Side-chain edits in a minibinder designed against a Fido domain-containing protein

The target, a Fido domain-containing protein from Candidatus Gottesmanbacteria, was represented by this sequence: MKYLTTEDVLLLHHLSVEKSGGSHGLRDPGLLDAAVHRPQATFAGEDLYPTIFDKAGALCHSLIKNHAFVDGNKRTSLLSAMTMLELNGYVFQCEQEQLVAFGLKIDNENVSPEGIATWFKAHSTKR

The starting design was a helical minibinder of 72 residues: SRRAFIEEIDDEEVLRFLQRMKAKGGTAEEVLEKVREEGEKAPDDDPETKFLKNKILRVLSNPELKRRFLSQ

This is the structural model for those sequences.
């Protein structure tokens, strides 16, 4: 299982903000670190998020809800989760309009990590 | 702070995790004992394990969630 580091997410955020023209800035490095490590959470030797899709859902959910960046939290969250899926041998494909709509849905409708995981699984194929 | 991600873990995620532990061949009693032991073994520099234990114990203090765990 391959995970993103805090540095990986910082790079993805930087690239996202450069492309979109939004404001740079990290509001809370502790909340970022917490979001990045959530997919690795274990208890008594058991993963809280056992599948790569469960892990992607947890990462995406935490990055959106923790709101660690000044700008671009939704875009960075989705990009980070998709990148982690790709590191683990999956190809994510989704129409751009659906991707934007789902990002808004997560925030507006309080979509759970399981709901996000299900959505990522529905749009991913193993390479 | 790493404590923040524990605030994001909801009751259904915890219950699902506990049910997976039971499905691996443990009884509910054995799972509860493992939770207690793991929390007691957690070193002071592993606050994530202590917070996860406390989250699990709060879920099990809810009568409806505890009943759902015990009944499966």
């Amino acid at each position: 299982m391959k995970y993103l580091t805090t540095e990986d997410v910082l790079l993805l955020h930087h690239l996202s903000v450069e492309k979109s023209g939004g404001s740079h800035g990290l509001r809370d490095p502790g909340l970022l670190d917490a979001a990045v490590h959530r997919p690795q959470a274990t208890f008594a030797g058991e993963d809280l998020y056992p599948t790569i899709f469960d892990k992607a859902g947890a990462l995406c959910h935490s990055l959106i809800k923790n709101h660690a960046f000044v700008d671009g939290n939704k875009r960075t969250s989705l990009l980070s989760a998709m990148t982690m899926l790709e590191l683990n041998g999956y190809v994510f494909q989704c129409e751009q309009e659906q991707l934007v709509a789902f990002g808004l849905k997560i925030d507006n409708e309080n979509v759970s990590p399981e709901g996000i995981a299900t959505w990522f699984k529905a749009h991913s194929t193993k390479r | 702070s790493r404590r923040a991600f524990i605030e994001e873990i909801d009751d259904e995620e915890v219950l699902r995790f506990l049910q997976r532990m039971k499905a691996k061949g443990g009884t509910a009693e054995e799972v509860l004992e493992k939770v207690r032991e793991e929390g007691e073994k957690a070193p002071d520099d592993d606050p994530e394990t202590k917070f996860l234990k406390n989250k699990i114990l709060r879920v099990l203090s809810n009568p409806e969630l505890k009943r759902r765990f015990l009944s499966q």

The target site combined a helix bearing His37 and Arg38 with a loop in which hydrophobic Phe43 and Leu48 lay among acidic residues. Further helical stretches contributed His61, Lys65, Asn66 and Glu114. All structures and binding changes reported here were computed, not measured. Each mutant was made from, and compared with, the best design so far, termed the baseline. The first baseline was the starting design, which could not be placed reliably on the target.

1. The edit F17H put a smaller, more polar ring in place of Phe17 in the binder's second helix, a residue whose contacts were unknown. The prediction listed its effect on binding as unfavorable. The mutant also lacked a reliable placement, so no contact explained the decline, although a loss of hydrophobic character may have contributed.

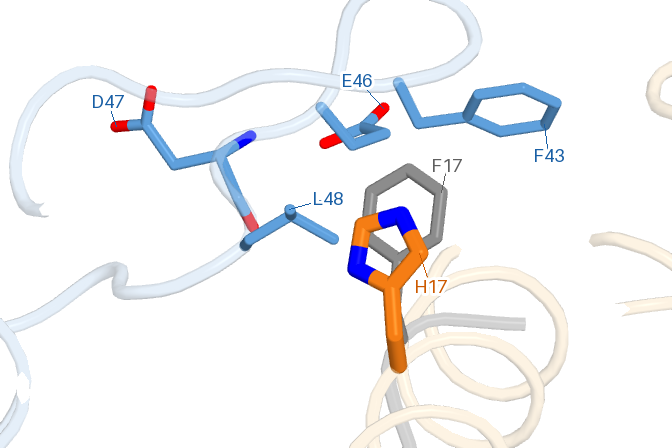
The F17H edit is shown with target Phe43, Glu46, Asp47 and Leu48, with the old side chain in gray, the new one in orange and target residues in blue. In every panel, a dashed line is a polar contact in that particular model; a bond that most other predictions lack is treated as absent in the text.

2. F17M exchanged the same ring for a flexible hydrophobic chain, while E38V removed a charge from the binder's third helix. Neither original residue had assignable contacts. Once both edits were introduced, the modelled interaction persisted essentially unaltered, and the baseline was retained. The binding mode remained uncertain, and two neutral edits could not be distinguished from two that cancelled.

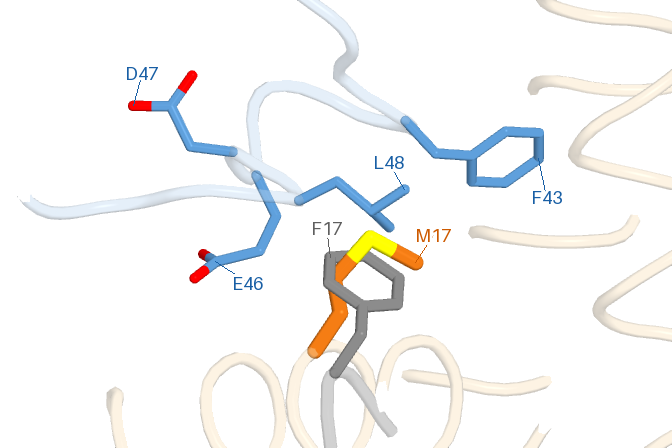
F17M is shown with target Phe43, Glu46, Asp47 and Leu48.

3. This mutant combined F17M with E8Q, which neutralized an acid in the first helix, and R20K, which substituted one basic residue for another in the second. The old residues again had no known partners. Relative to the baseline, the edits made the predicted interaction weaker. No dependable complex emerged to indicate which was responsible.

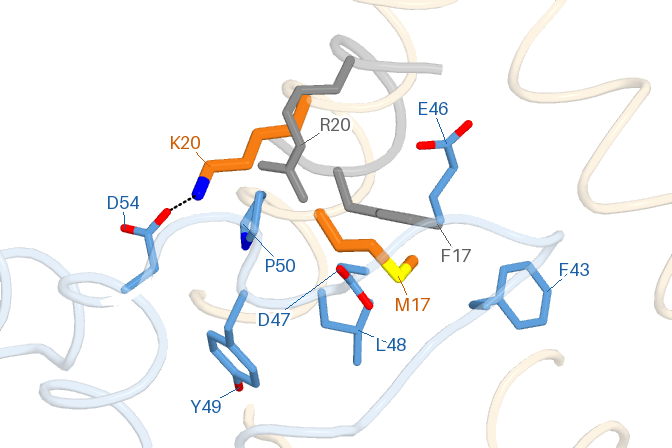
F17M and R20K appear with target Phe43, Glu46, Asp47, Leu48 and Pro50.

4. E8H replaced an acid with an imidazole, F17Y added a ring hydroxyl, and G39A added a methyl group in the third helix, all at positions without established contacts. Set against the baseline, the mutant's predicted binding was judged worse. Its position on the target was unresolved, leaving the cause open.

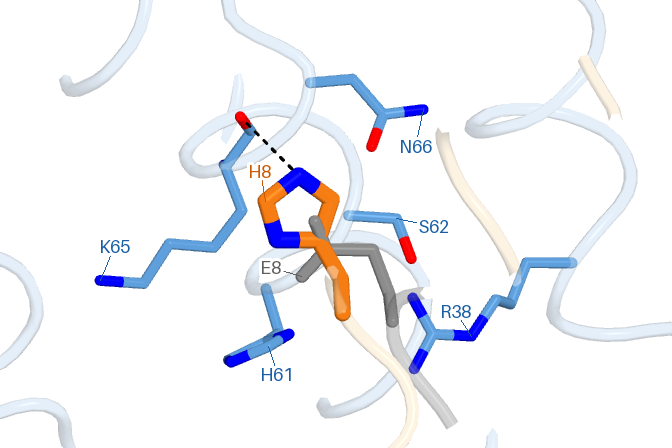
E8H is drawn with target Arg38, His61, Lys65 and Asn66.

5. R16A removed a long basic side chain from the second helix, and E38D shortened an acidic one in the third. What either had touched was unknown. Their computed effect on binding was unfavorable. With no credible binding mode, contacts could not account for the result, and the starting design remained the baseline.

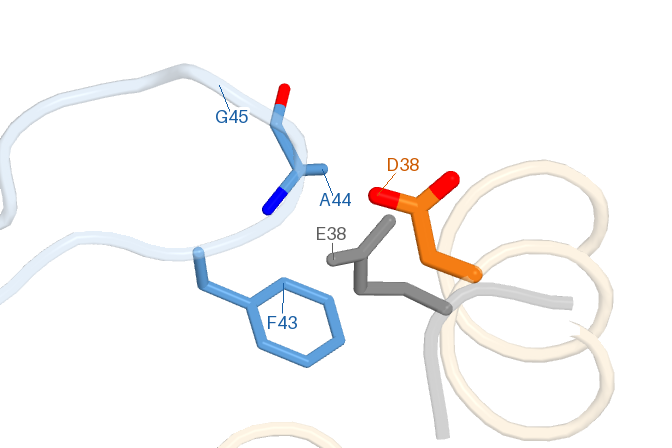
E38D is shown with target Phe43, Ala44 and Gly45.

6. R3E reversed a charge in the first helix, E8Q removed one, and E48Y put an aromatic ring in the fourth helix. None of the old residues had defined contacts. With these edits introduced, the predicted interaction strengthened, and the mutant became the baseline. The binder could now be placed on the target. Its Tyr48 lay against target Ala41 and hydrogen-bonded to the backbone of target Thr42. Binder Gln8 grazed target Arg38, His61, Lys65 and Asn66, whereas binder Glu3 made no consistent contact. The tyrosine may have helped to seat the binder, but no edit was isolated.

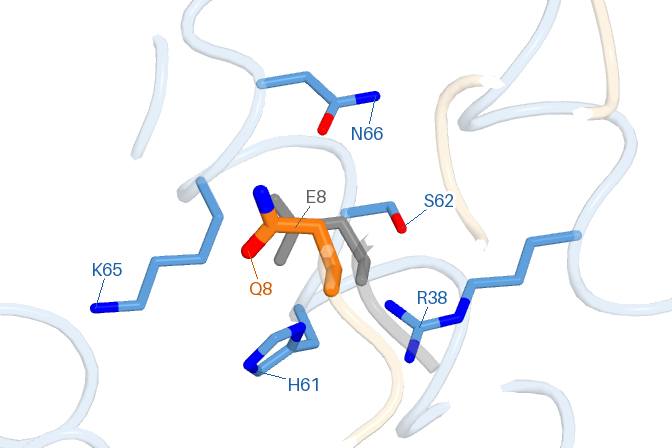
E8Q appears with target Arg38, His61, Lys65 and Asn66.

7. F5A removed the ring of binder Phe5, which projected from the first helix onto target Arg38 and Ala41. Compared with the baseline, the edit made the modelled interaction weaker. The binder no longer had a well-defined position, suggesting that a methyl group could not replace the broad packing surface of the ring.

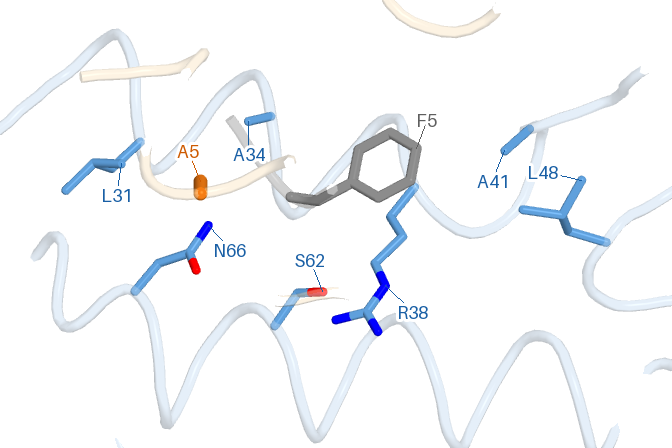
F5A is drawn with target Ala34, Arg38, Ala41 and Leu48.

8. R2L replaced an arginine near the binder's amino terminus that rested on target His37. Q8Y enlarged the lightly engaged glutamine, and T49E placed a charge where a fourth-helix threonine met target Phe43. When the mutant was assessed against the baseline, its computed binding was worse. No new contacts could be trusted. A carboxylate beside the target's nonpolar ring was a plausible liability, although either other edit could have contributed.

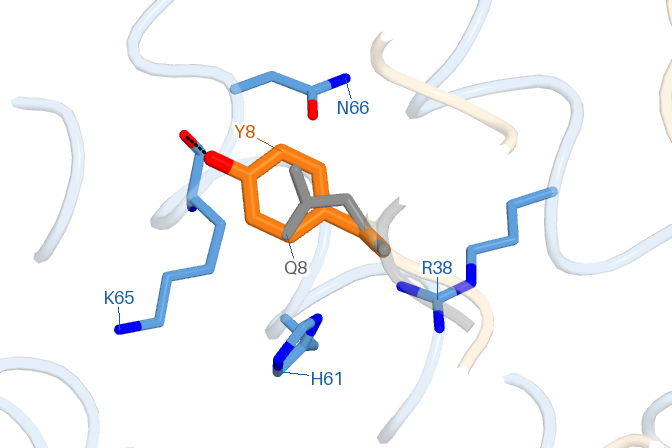
Q8Y is shown with target Arg38, His61, Lys65 and Asn66.

9. I9M altered the loop between the binder's first two helices, where Ile9 only brushed target Arg38, Leu48 and Tyr49. The predicted effect on binding was highly favorable, and the edit was carried into the baseline. Binder Met9 packed against target Leu48, and binder Phe5 gained a contact with the same leucine. Methionine is longer and more flexible than the branched isoleucine, which probably let it reach the leucine and complete a small hydrophobic cluster.

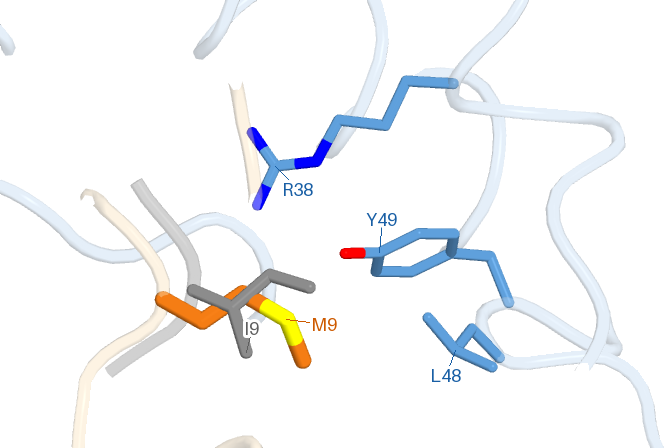
I9M appears with target Arg38, Leu48 and Tyr49.

10. V35M lengthened a side chain in the binder's third helix, where Val35 lay against target Phe43. Once the edit was introduced, the modelled interaction weakened greatly. Binder Met35 still touched that ring, so the contacts alone did not explain the loss. Possibly the compact valine already filled the available space, and a longer chain disturbed the surrounding packing.

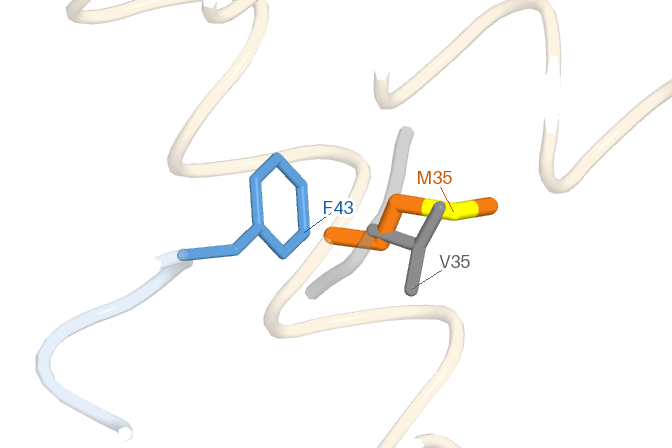
V35M is drawn with target Phe43.

11. E13D shortened binder Glu13, in the second helix, by one methylene group. This glutamate formed a salt bridge with target Arg38 and met target Tyr49 through both packing and a hydrogen bond. Relative to the baseline, the edit made the predicted interaction far weaker, and the binding mode became uncertain. Because the charge was conserved, the likely cause was geometric: aspartate may have been too short to engage both partners.

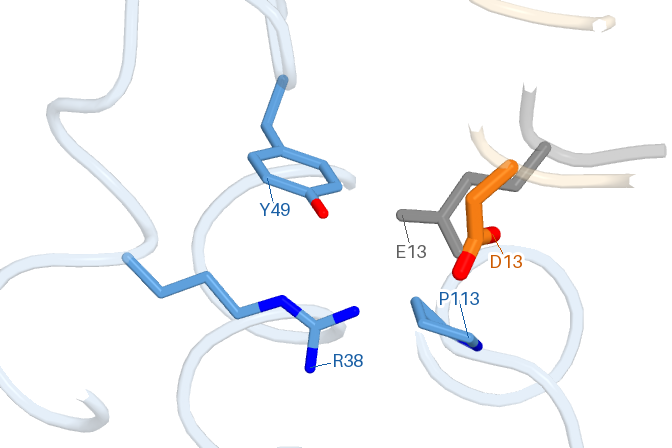
E13D is shown with target Arg38, Tyr49 and Pro113.

12. F5A was made again, now in the baseline containing Met9, where binder Phe5 touched target Leu48 as well as Arg38 and Ala41. Against this baseline, the mutant's predicted binding was judged far worse, and reliable placement was again lost. The methionine apparently complemented the ring and could not substitute for it.

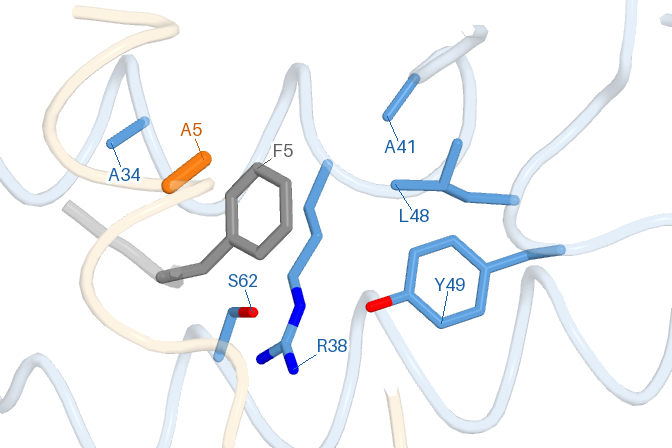
F5A appears with target Arg38, Ala41, Leu48 and Tyr49.

13. S1F enlarged the binder's first residue, which skimmed target Gly30 and Ala34. Q8K replaced a glutamine that in this baseline hydrogen-bonded to target Asn66. R20K replaced an arginine that lay against target Pro50 and hydrogen-bonded to the backbone of target Asp47 and Leu48. The computed effect on binding was strongly unfavorable, and no dependable complex remained. Lysine may have failed to reproduce the spread of hydrogen bonds offered by arginine's guanidinium group, but the other edits could equally have mattered.

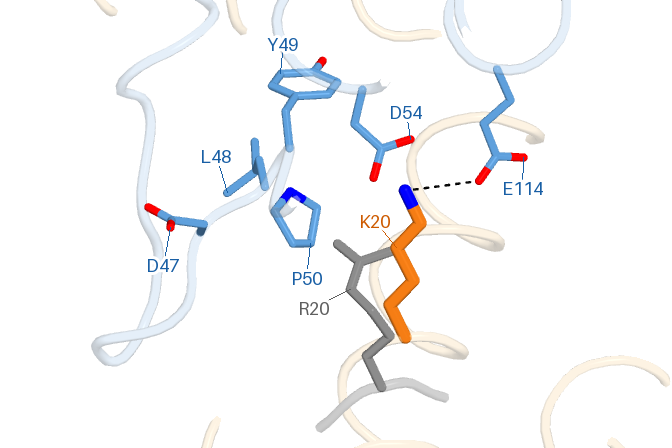
R20K is drawn with target Asp47, Leu48, Tyr49 and Pro50.

14. F5W enlarged the ring that contacted target Arg38, Ala41 and Leu48, and Q8L removed the amide bonded to target Asn66. R16N replaced an arginine that packed and formed a salt bridge with target Glu114. With all three introduced, the predicted interaction weakened. Binder Trp5 kept the ring's partners and added target Ala34, while binder Leu8 settled against target His61 and Lys65. Binder Asn16, however, scarcely reached target Glu114. The added packing probably did not repay the lost polar interactions, although the individual effects were not separated.

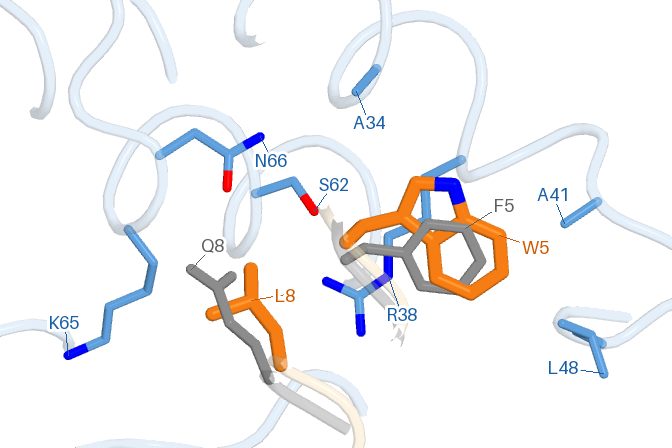
F5W and Q8L are shown with target Ala34, Arg38, Ala41, Leu48, Lys65 and Asn66.

15. F5Y added a hydroxyl to the same first-helix ring. In the fourth helix, L52Y replaced a leucine touching target Phe43 and Leu48, and K53I replaced a lysine lying along target Phe43. Compared with the baseline, the edits made the modelled interaction much weaker, and the binder could not be positioned with confidence. Polar hydroxyls and extra bulk may have been poorly tolerated within hydrophobic contacts, but no single edit could be blamed.

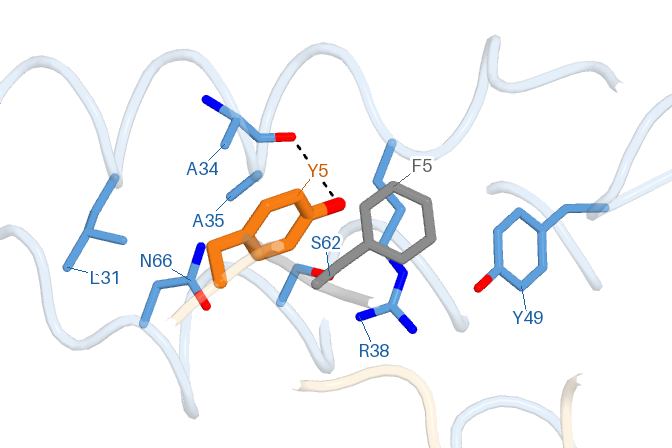
F5Y appears with target Leu31, Ala34, Arg38, Tyr49 and Ser62.

16. F5R exchanged that ring for a charged chain, E13D shortened the partner of target Arg38 and Tyr49, and Y48E removed the tyrosine bonded to the backbone of target Thr42. Evaluated against the baseline, the mutant was predicted to bind far worse. Its contacts could not be assigned. Since E13D alone had caused a large decline, the result revealed little about the other two edits.

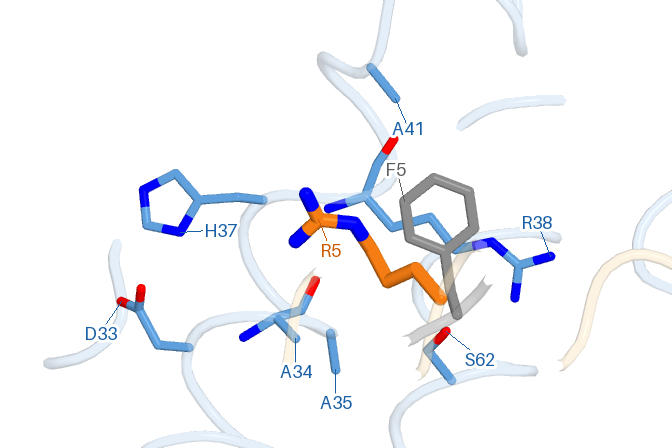
F5R is drawn with target Ala34, His37, Arg38 and Ala41, with the mutant superimposed on the baseline's pose.

17. Y48E restored the original glutamate in place of the tyrosine bonded to the backbone of target Thr42, while K53Y replaced the lysine lying along target Phe43. The predicted effect on binding was highly favorable, and both edits were kept. Binder Glu48 rested against target His37 and hydrogen-bonded to it, and binder Tyr53 packed against target Phe43. Elsewhere, binder Arg20 lost its hydrogen bond to the backbone of target Asp47. An aromatic ring may have suited the target's phenylalanine better than lysine did, and a carboxylate is a good partner for histidine, but the gain could be credited only to the pair.

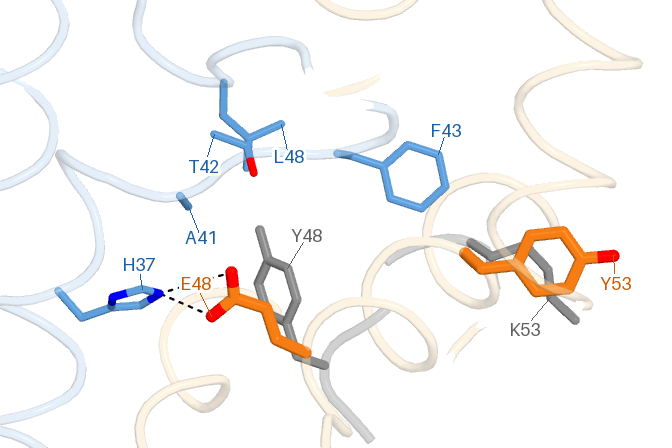
Y48E and K53Y are shown with target His37, Ala41, Thr42, Phe43 and Leu48.

Mutant 17 was the best design overall, with a confidently modelled interface and far better predicted binding than the start. Because binder position 48 had reverted, its net edits were R3E, E8Q, I9M and K53Y.

Its sequence was: SREAFIEQMDDEEVLRFLQRMKAKGGTAEEVLEKVREEGEKAPDDDPETKFLYNKILRVLSNPELKRRFLSQ

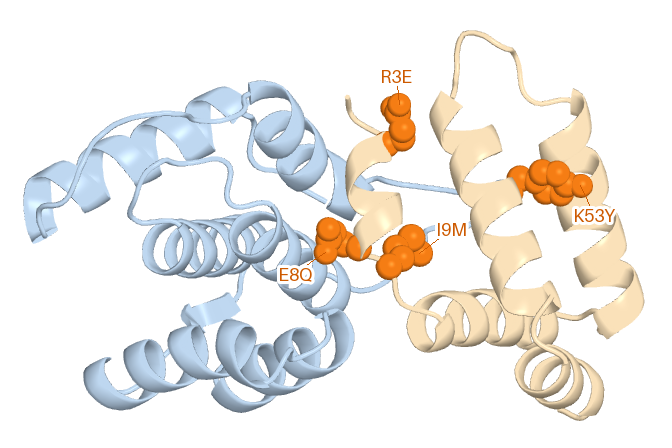
The whole final complex is shown with the target in pale blue, the binder in pale orange and the side chains that differ from the start as orange spheres.

Taken together, the predictions favored a binder that surrounded target Phe43 and Leu48 with well-fitted nonpolar surface. Binder Val35, Thr49, Tyr53 and Ile56 met the phenylalanine, as did binder Glu38. Binder Phe5 and Met9 met the leucine, and binder Phe17 and Leu52 spanned both. Single edits gave the firmest support to an aromatic ring at position 5, a flexible methionine at 9 and a compact valine at 35.

Around this core, the predictions favored long, charged side chains, most clearly binder Glu13, which reached target Arg38 and Tyr49. In the final model, binder Arg16 and Lys24 formed salt bridges with target Glu114 and Glu46, respectively, binder Arg20 bonded to the target's loop backbone, and binder Arg2 and Glu48 engaged target His37, although none of these five was tested alone. The predictions argued against removing the binder's ring at 5, shortening its acid at 13, placing histidine at 17 or lengthening 35 to methionine. Keeping a residue's charge or hydrophobicity did not ensure that predicted binding was kept, because length and shape also appeared to matter.